# Replacements in a minibinder against a Paenibacillus DinB family protein

The target was a DinB family protein from Paenibacillus, possibly a single domain of it.

Target sequence: MIDYPQKEEFNPYYDRYISLLKGQDVLVQLELQIDQMKQLLTSVSEKDWTYRYAPDKWTLKEVIGHIIDNERIMAYRMMCIAYGEQKSLPGYDQDDYMSQDPYAHCTPQELLEEYITVRRATLALLKRLPARFLARIGNANQSDTSARALAYIIAGHELHHMRIIQERYLQPN

Starting binder sequence: GGGYDDDPEKSPQVIESRRLHAKMRNGELSDDELEAFRRMLQQAAAADYASKGEKRVFEAILAEAKAEVARRNR

A model of the two together, with the target as the first chain:
Amino acid sequence: MIDYPQKEEFNPYYDRYISLLKGQDVLVQLELQIDQMKQLLTSVSEKDWTYRYAPDKWTLKEVIGHIIDNERIMAYRMMCIAYGEQKSLPGYDQDDYMSQDPYAHCTPQELLEEYITVRRATLALLKRLPARFLARIGNANQSDTSARALAYIIAGHELHHMRIIQERYLQPN
Amino acid sequence: GGGYDDDPEKSPQVIESRRLHAKMRNGELSDDELEAFRRMLQQAAAADYASKGEKRVFEAILAEAKAEVARRNR
Repeated sequence: MIDYPQKEEFNPYYDRYISLLKGQDVLVQLELQIDQMKQLLTSVSEKDWTYRYAPDKWTLKEVIGHIIDNERIMAYRMMCIAYGEQKSLPGYDQDDYMSQDPYAHCTPQELLEEYITVRRATLALLKRLPARFLARIGNANQSDTSARALAYIIAGHELHHMRIIQERYLQPN
Repeated sequence: GGGYDDDPEKSPQVIESRRLHAKMRNGELSDDELEAFRRMLQQAAAADYASKGEKRVFEAILAEAKAEVARRNR
């Protein structure tokens, strides 16, 4: 059980993601989301994979790649802060990274395999960190955050995107 | 898209920022509340996931909040 972060432990903007986990076990939810992603990515058509619901929006492939890349960044921050890092960790610009077309040749199965690999690494880290490490506060992108808040952000950010995928990207054939 | 790119005005964070902005303009924020508001805006503008539209709103209001803090400190 990883305690829900107090409001001072995260940039208030991230409450939109963290609050999606209120009353839930974040470790259980991170595991359950693997099954949700498997179900999505094993059934996605080529039409859905490359679909943008508006001209300046990401394709489904790009949304999935963003979820994976974001977890890598947030898990890195989580590890550093849990280990007591006091230097401010850098932010990132998701649109700048996306402009590099980093998933140009990726299939749904390739990204699913990467997603599972990244998630397993996150879970392994979370399961071995003591609760007192998870409560530590560091700084990322000019904002104070706890390591445990970052676990909730990983889960909630993905839930947010999965809702958008269901509402905007998955259409009847 | 990680944010409300289609319409930043539907973002819950933009809605709250505009509510507090109106209070600031009406003189309804104490010094402590204004500083908390300025900090909230700075954090929101720096958030990794904020959309371009959201960032534009947060940064515009932040500039006004900074000016108000400076005015109260004169």

All structures and binding changes described here were predicted by computation, and none was observed experimentally.

Mutant 1. The Y49W/F58L mutant was predicted to bind less tightly than the starting design. It enlarged the aromatic ring at binder loop position 49 and removed the one at position 58 in helix 3. Neither design settled into a reliable pose, so contacts could not explain the loss. The start remained the working design.

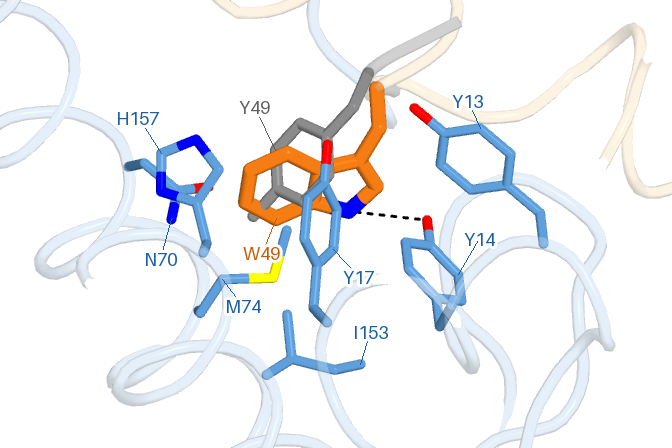
Y49W is shown near target Tyr14, Tyr17 and His157, with the old side chain gray, the new one orange and target residues blue. The close-ups each come from a single predicted structure, whose polar contacts are dashed; the text follows the consensus of the predictions, so the two can differ.

Mutant 2. The predicted effect of Y49R/E54D was to weaken the interaction. It put a positive charge in the loop and shortened an acidic side chain in helix 3. The pose stayed uncertain, and the pair was dropped.

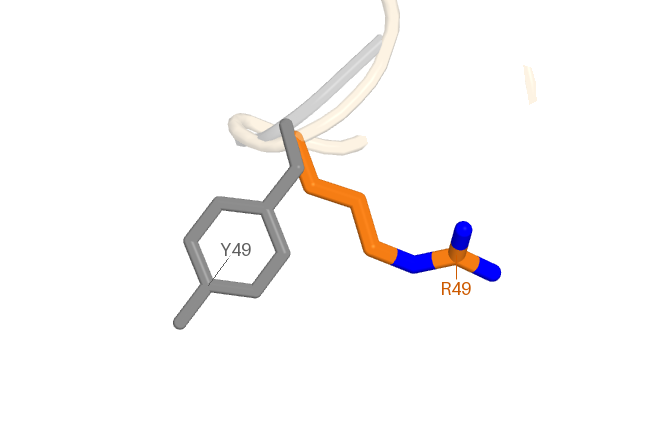
Y49R is shown with the old binder laid onto the new pose and no target residue near enough to draw.

Mutant 3. What A50V/E54T did in the model was reduce binding. Both replacements introduced beta-branched side chains, in the loop and helix 3 respectively, and the latter removed a charge. With no dependable pose to interpret, neither could be singled out, and neither was kept.

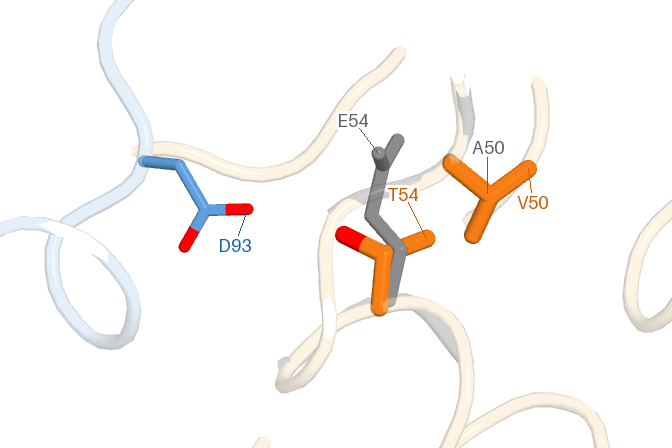
A50V and E54T are shown near target Asp93, with the old binder laid onto the new pose.

Mutant 4. Y49W alone was expected to bind less tightly than the working design. The binder still had no well-defined placement, but the tryptophan was evidently unfavorable even without F58L. It was discarded.

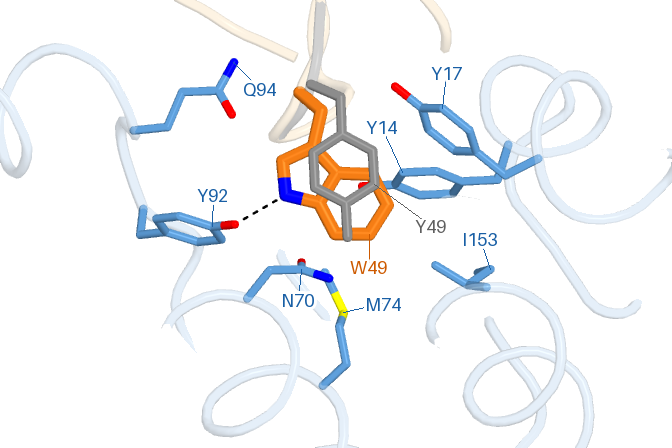
Y49W is shown among target Tyr14, Tyr17, Asn70, Met74 and Tyr92.

Mutant 5. Y49L greatly strengthened the predicted interaction and became the working design. A reliable pose emerged, with binder Leu49 nestled among target Tyr14, Tyr17, Asn70, Met74 and His157, and its backbone hydrogen-bonded to target Tyr13 and Gln94. This largely hydrophobic pocket probably had room for a compact aliphatic side chain but not for the rigid rings of tyrosine or tryptophan.

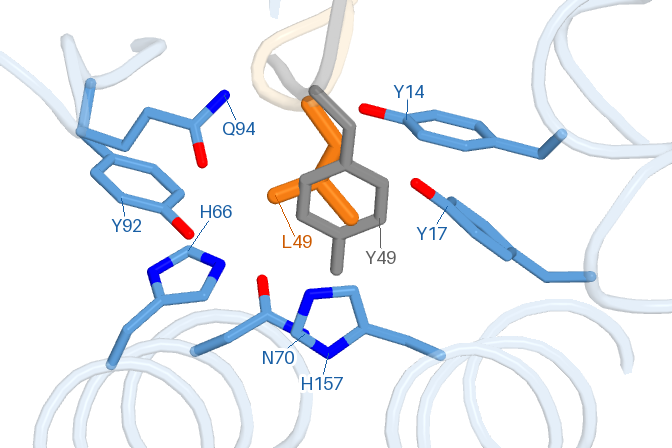
Y49L is shown among target Tyr14, Tyr17, Asn70, Gln94 and His157.

Mutant 6. What A50M did was reduce computed binding, and it was not kept. Methionine rested against target Tyr13 as the loop alanine had, but binder Phe58 lost its contact with that ring. The longer side chain may have crowded its neighbor away.

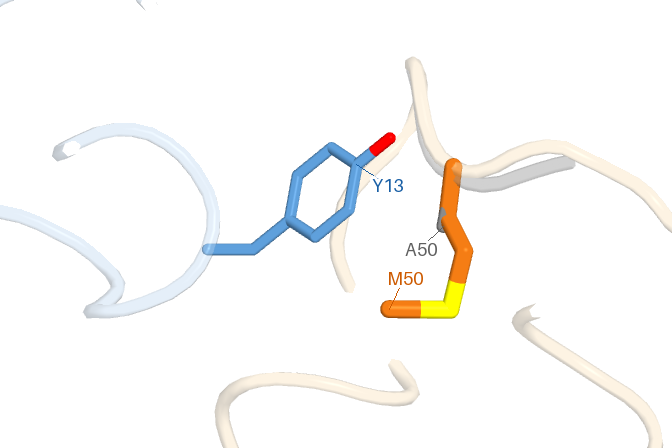
A50M is shown beside target Tyr13.

Mutant 7. The M40Y mutant was predicted to bind more tightly and became the working design. Both the old and new side chains, in helix 2, lay against target Pro12, and aromatic rings often stack well on proline. Elsewhere, binder Asp5 gained hydrogen bonds to target His160 and, through its backbone, Tyr53, while binder Leu49 lost its backbone bond to target Tyr13. The gain therefore may not have been entirely local.

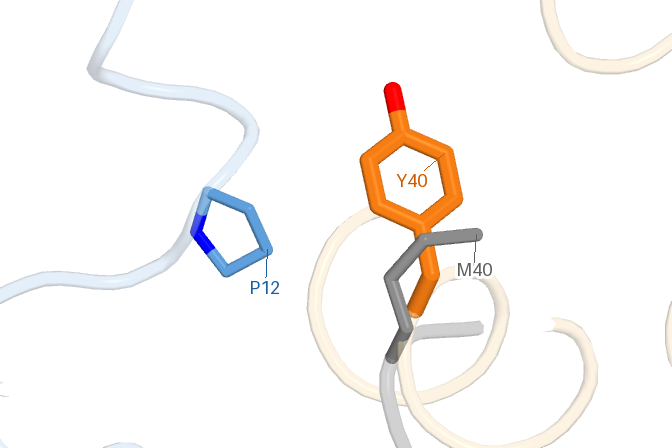
M40Y is shown beside target Pro12.

Mutant 8. K52R/E54Y sharply weakened the modelled interaction and was rejected. Binder Lys52 in helix 3 had lain against target Asp95, while binder Glu54 had packed against and hydrogen-bonded to target Tyr13 and formed a salt bridge with Arg16. The mutant had no reliable pose. Loss of the carboxylate was a plausible cause, although the replacements were not separated.

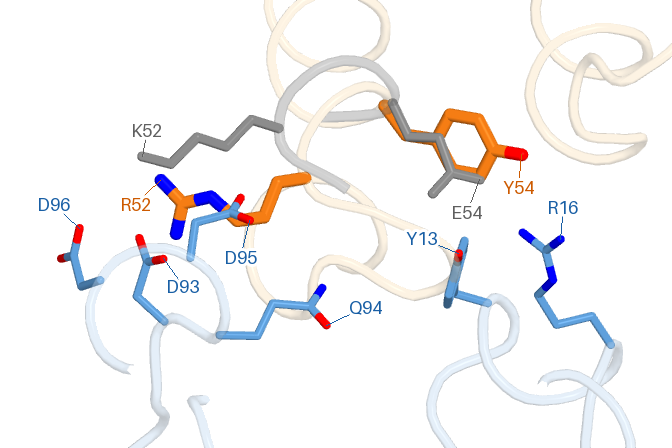
K52R and E54Y are shown near target Tyr13, Arg16 and Asp95, with the mutant laid onto the earlier pose.

Mutant 9. What K23R/A44V did in the model was boost binding, and both replacements were carried forward. Binder position 23 in helix 1 made no consistent target contact as either residue. In helix 2, Ala44 had only grazed target Asn11 and Tyr13, whereas valine packed against Pro12 and Tyr13. Binder Leu49 regained its backbone bond to target Tyr13, and binder Ala47 lost contact with target Tyr14. Fuller packing by valine was the likelier explanation, but it was not tested alone.

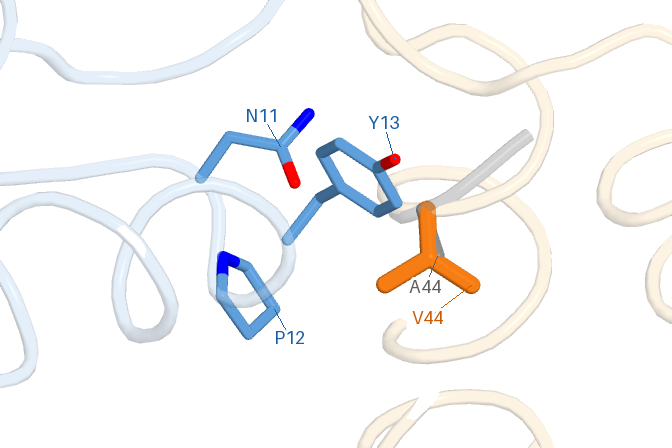
A44V is shown with target Asn11, Pro12 and Tyr13.

Mutant 10. The A47L/E54T mutant was expected to bind far less tightly than the working design and was set aside. Binder Ala47 in the loop had sat against target Tyr13, and binder Glu54 had engaged that ring and Arg16. The pose became unreliable. Leucine may have been too bulky, and threonine could not have supplied the salt bridge, so either might have been responsible.

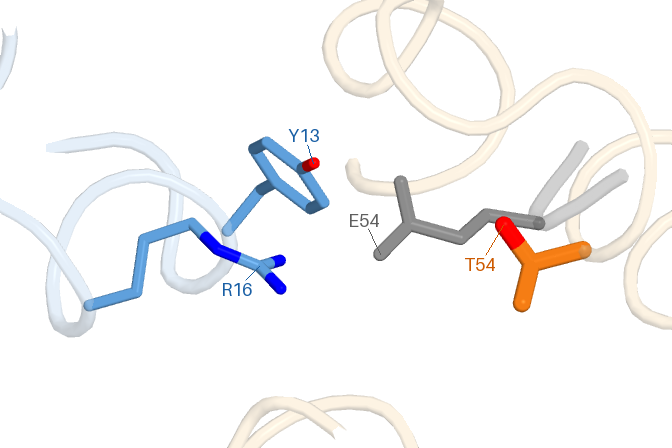
E54T is shown near target Tyr13 and Arg16, with the mutant laid onto the earlier pose.

Mutant 11. Y40T/F58Y greatly weakened the predicted interaction and was not retained. Threonine still touched target Pro12, though with less surface to offer than tyrosine. Binder Phe58 had packed against target Tyr13, but its more polar replacement scarcely reached it, and binder Gln13 lost its hydrogen bond to target Arg16. Poorer hydrophobic packing at either site could have contributed.

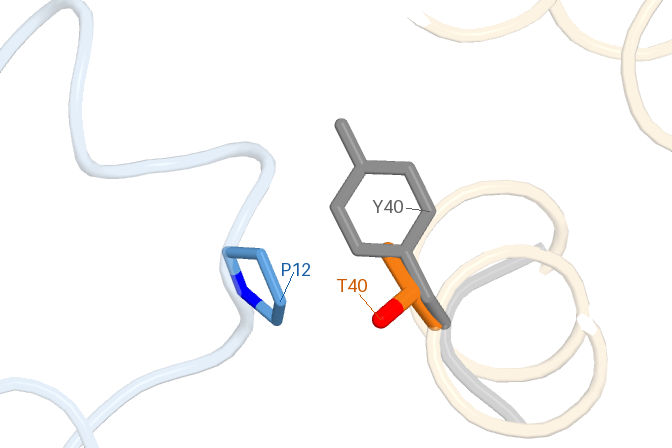
Y40T is shown beside target Pro12.

Mutant 12. What Q13E did was leave computed binding about as it was, so the working design stood. This helix 1 position kept its packing on target Tyr13 and exchanged a hydrogen bond and packing with Arg16 for a salt bridge. Binder Ala47 also recovered contact with target Tyr14. The cost of stripping water from the charges may have offset their attraction.

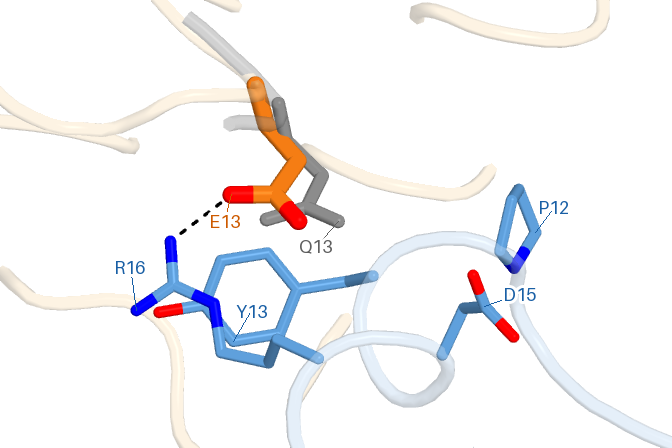
Q13E is shown near target Tyr13, Asp15 and Arg16.

Mutant 13. The D5W/Q43Y mutant was predicted to bind less tightly and was dropped. In the working design, binder Asp5 in the N-terminal loop only brushed target Tyr53 and Ile164, and tryptophan merely brushed His160 instead. Tyr43 in helix 2 reproduced the glutamine's packing on target Pro12 and backbone bond to Asn11. The added rings found little new surface, but the contacts did not clearly explain the loss.

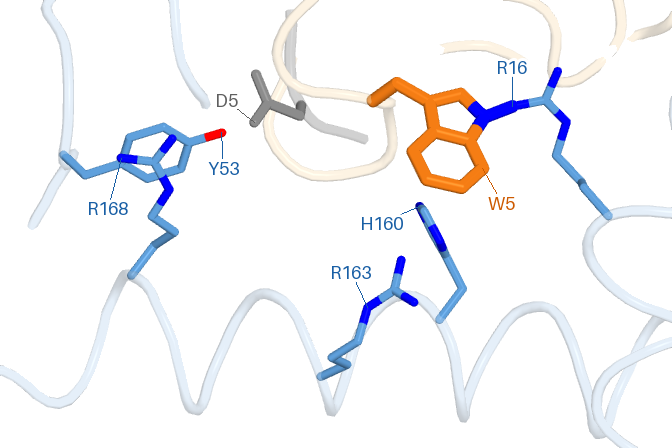
D5W is shown near target Tyr53, His160 and Arg168.

Mutant 14. D48L weakened the modelled interaction and was rejected. The binder's loop aspartate had formed a salt bridge with target Arg77 and hydrogen bonds to Tyr14, Asn141 and the backbone of Tyr92. Leucine kept the backbone bond to Tyr14 and packed against target Met74, Gly91 and Tyr92, while binder Leu49 lost its backbone bond to target Gln94. Hydrophobic contact apparently could not compensate for the polar network.

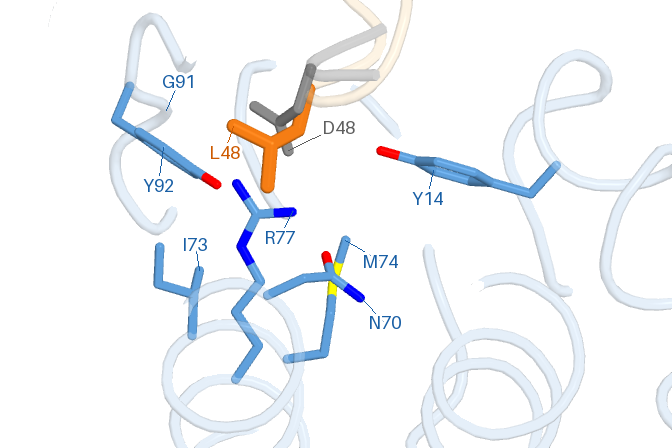
D48L is shown among target Tyr14, Met74, Arg77 and Tyr92.

Mutant 15. What E54D did was cut predicted binding sharply, and it was discarded. The charge was unchanged, yet the reliable pose disappeared. Aspartate was probably too short to engage target Tyr13 and Arg16 as glutamate had, and it also favors helices less. This suggested that losing Glu54 had contributed in mutants 2, 3, 8 and 10, leaving their accompanying replacements without a fair test.

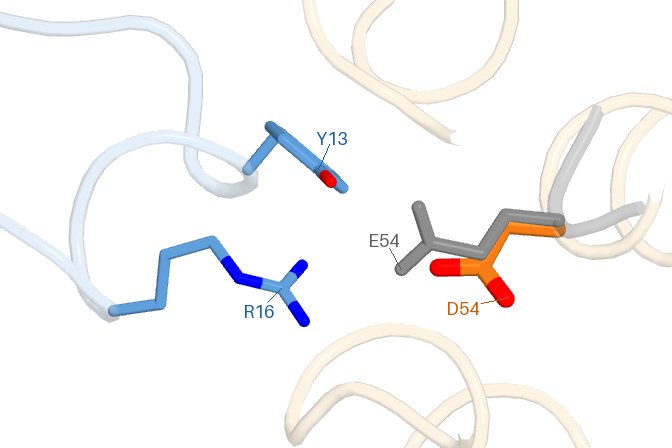
E54D is shown near target Tyr13 and Arg16, with the mutant laid onto the earlier pose.

Mutant 16. The Q13S/Q43L mutant was expected to bind more tightly and became the working design. Binder Ser13 stayed against target Tyr13 but gave up contact with Arg16, against which binder Pro12 now packed. Leu43 kept the contacts with target Asn11 and Pro12 and also reached Ser143. Hydrogen bonds from binder Ser11 to target Arg16 and from the binder's Asp48 side chain to target Tyr14 were lost. Better packing may have outweighed those losses, though neither replacement was isolated.

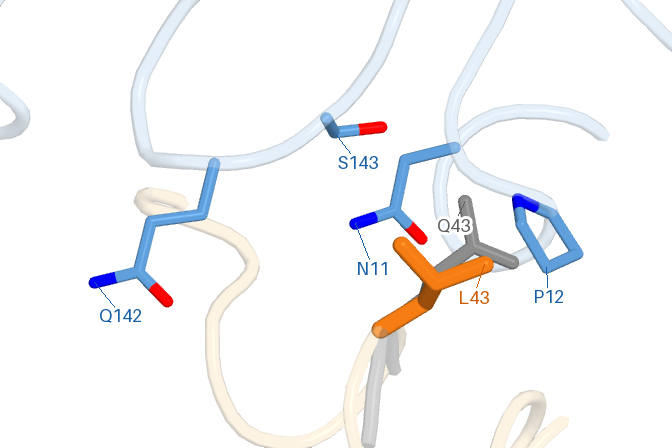
Q43L is shown with target Asn11, Pro12, Gln142 and Ser143.

The best design overall was mutant 16, carrying Q13S/K23R/M40Y/Q43L/A44V/Y49L. It had a well-defined modelled interface and was predicted to bind far more tightly than the start.

Final binder sequence: GGGYDDDPEKSPSVIESRRLHARMRNGELSDDELEAFRRYLQLVAAADLASKGEKRVFEAILAEAKAEVARRNR

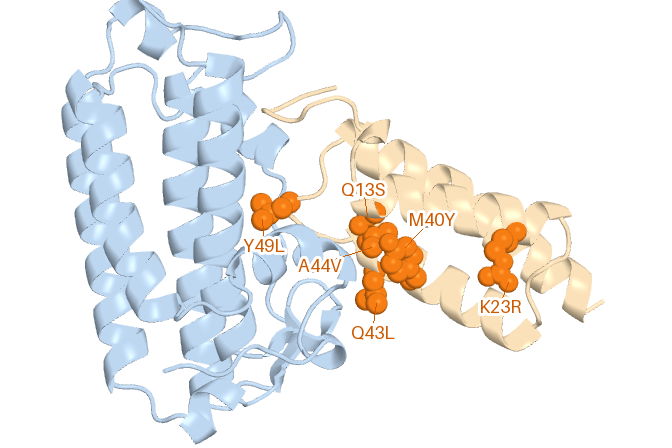
The final complex is shown with the target pale blue, the binder pale orange and side chains that differ from the start as orange spheres.

The predictions favored a binder anchored by Leu49 in the pocket lined by target Tyr14, Tyr17, Asn70, Met74 and His157, with an acid on either side: Asp48 for target Arg77, Tyr92 and Asn141, and the longer Glu54 for target Tyr13 and Arg16. Target Pro12 and Tyr13 were best covered by binder Tyr40, Leu43, Val44 and Phe58, with alanines at 47 and 50, although only positions 40 and 50 among these were varied alone. Binder Tyr4 packed among target Trp58, His66, His160, His161 and Ile164, and binder Asp6 paired with target Arg168, but neither was tested. The predictions argued against aromatic rings at binder position 49, a long side chain at 50, a hydrophobic substitute for Asp48 and any of the tried replacements for Glu54, even one that kept its charge.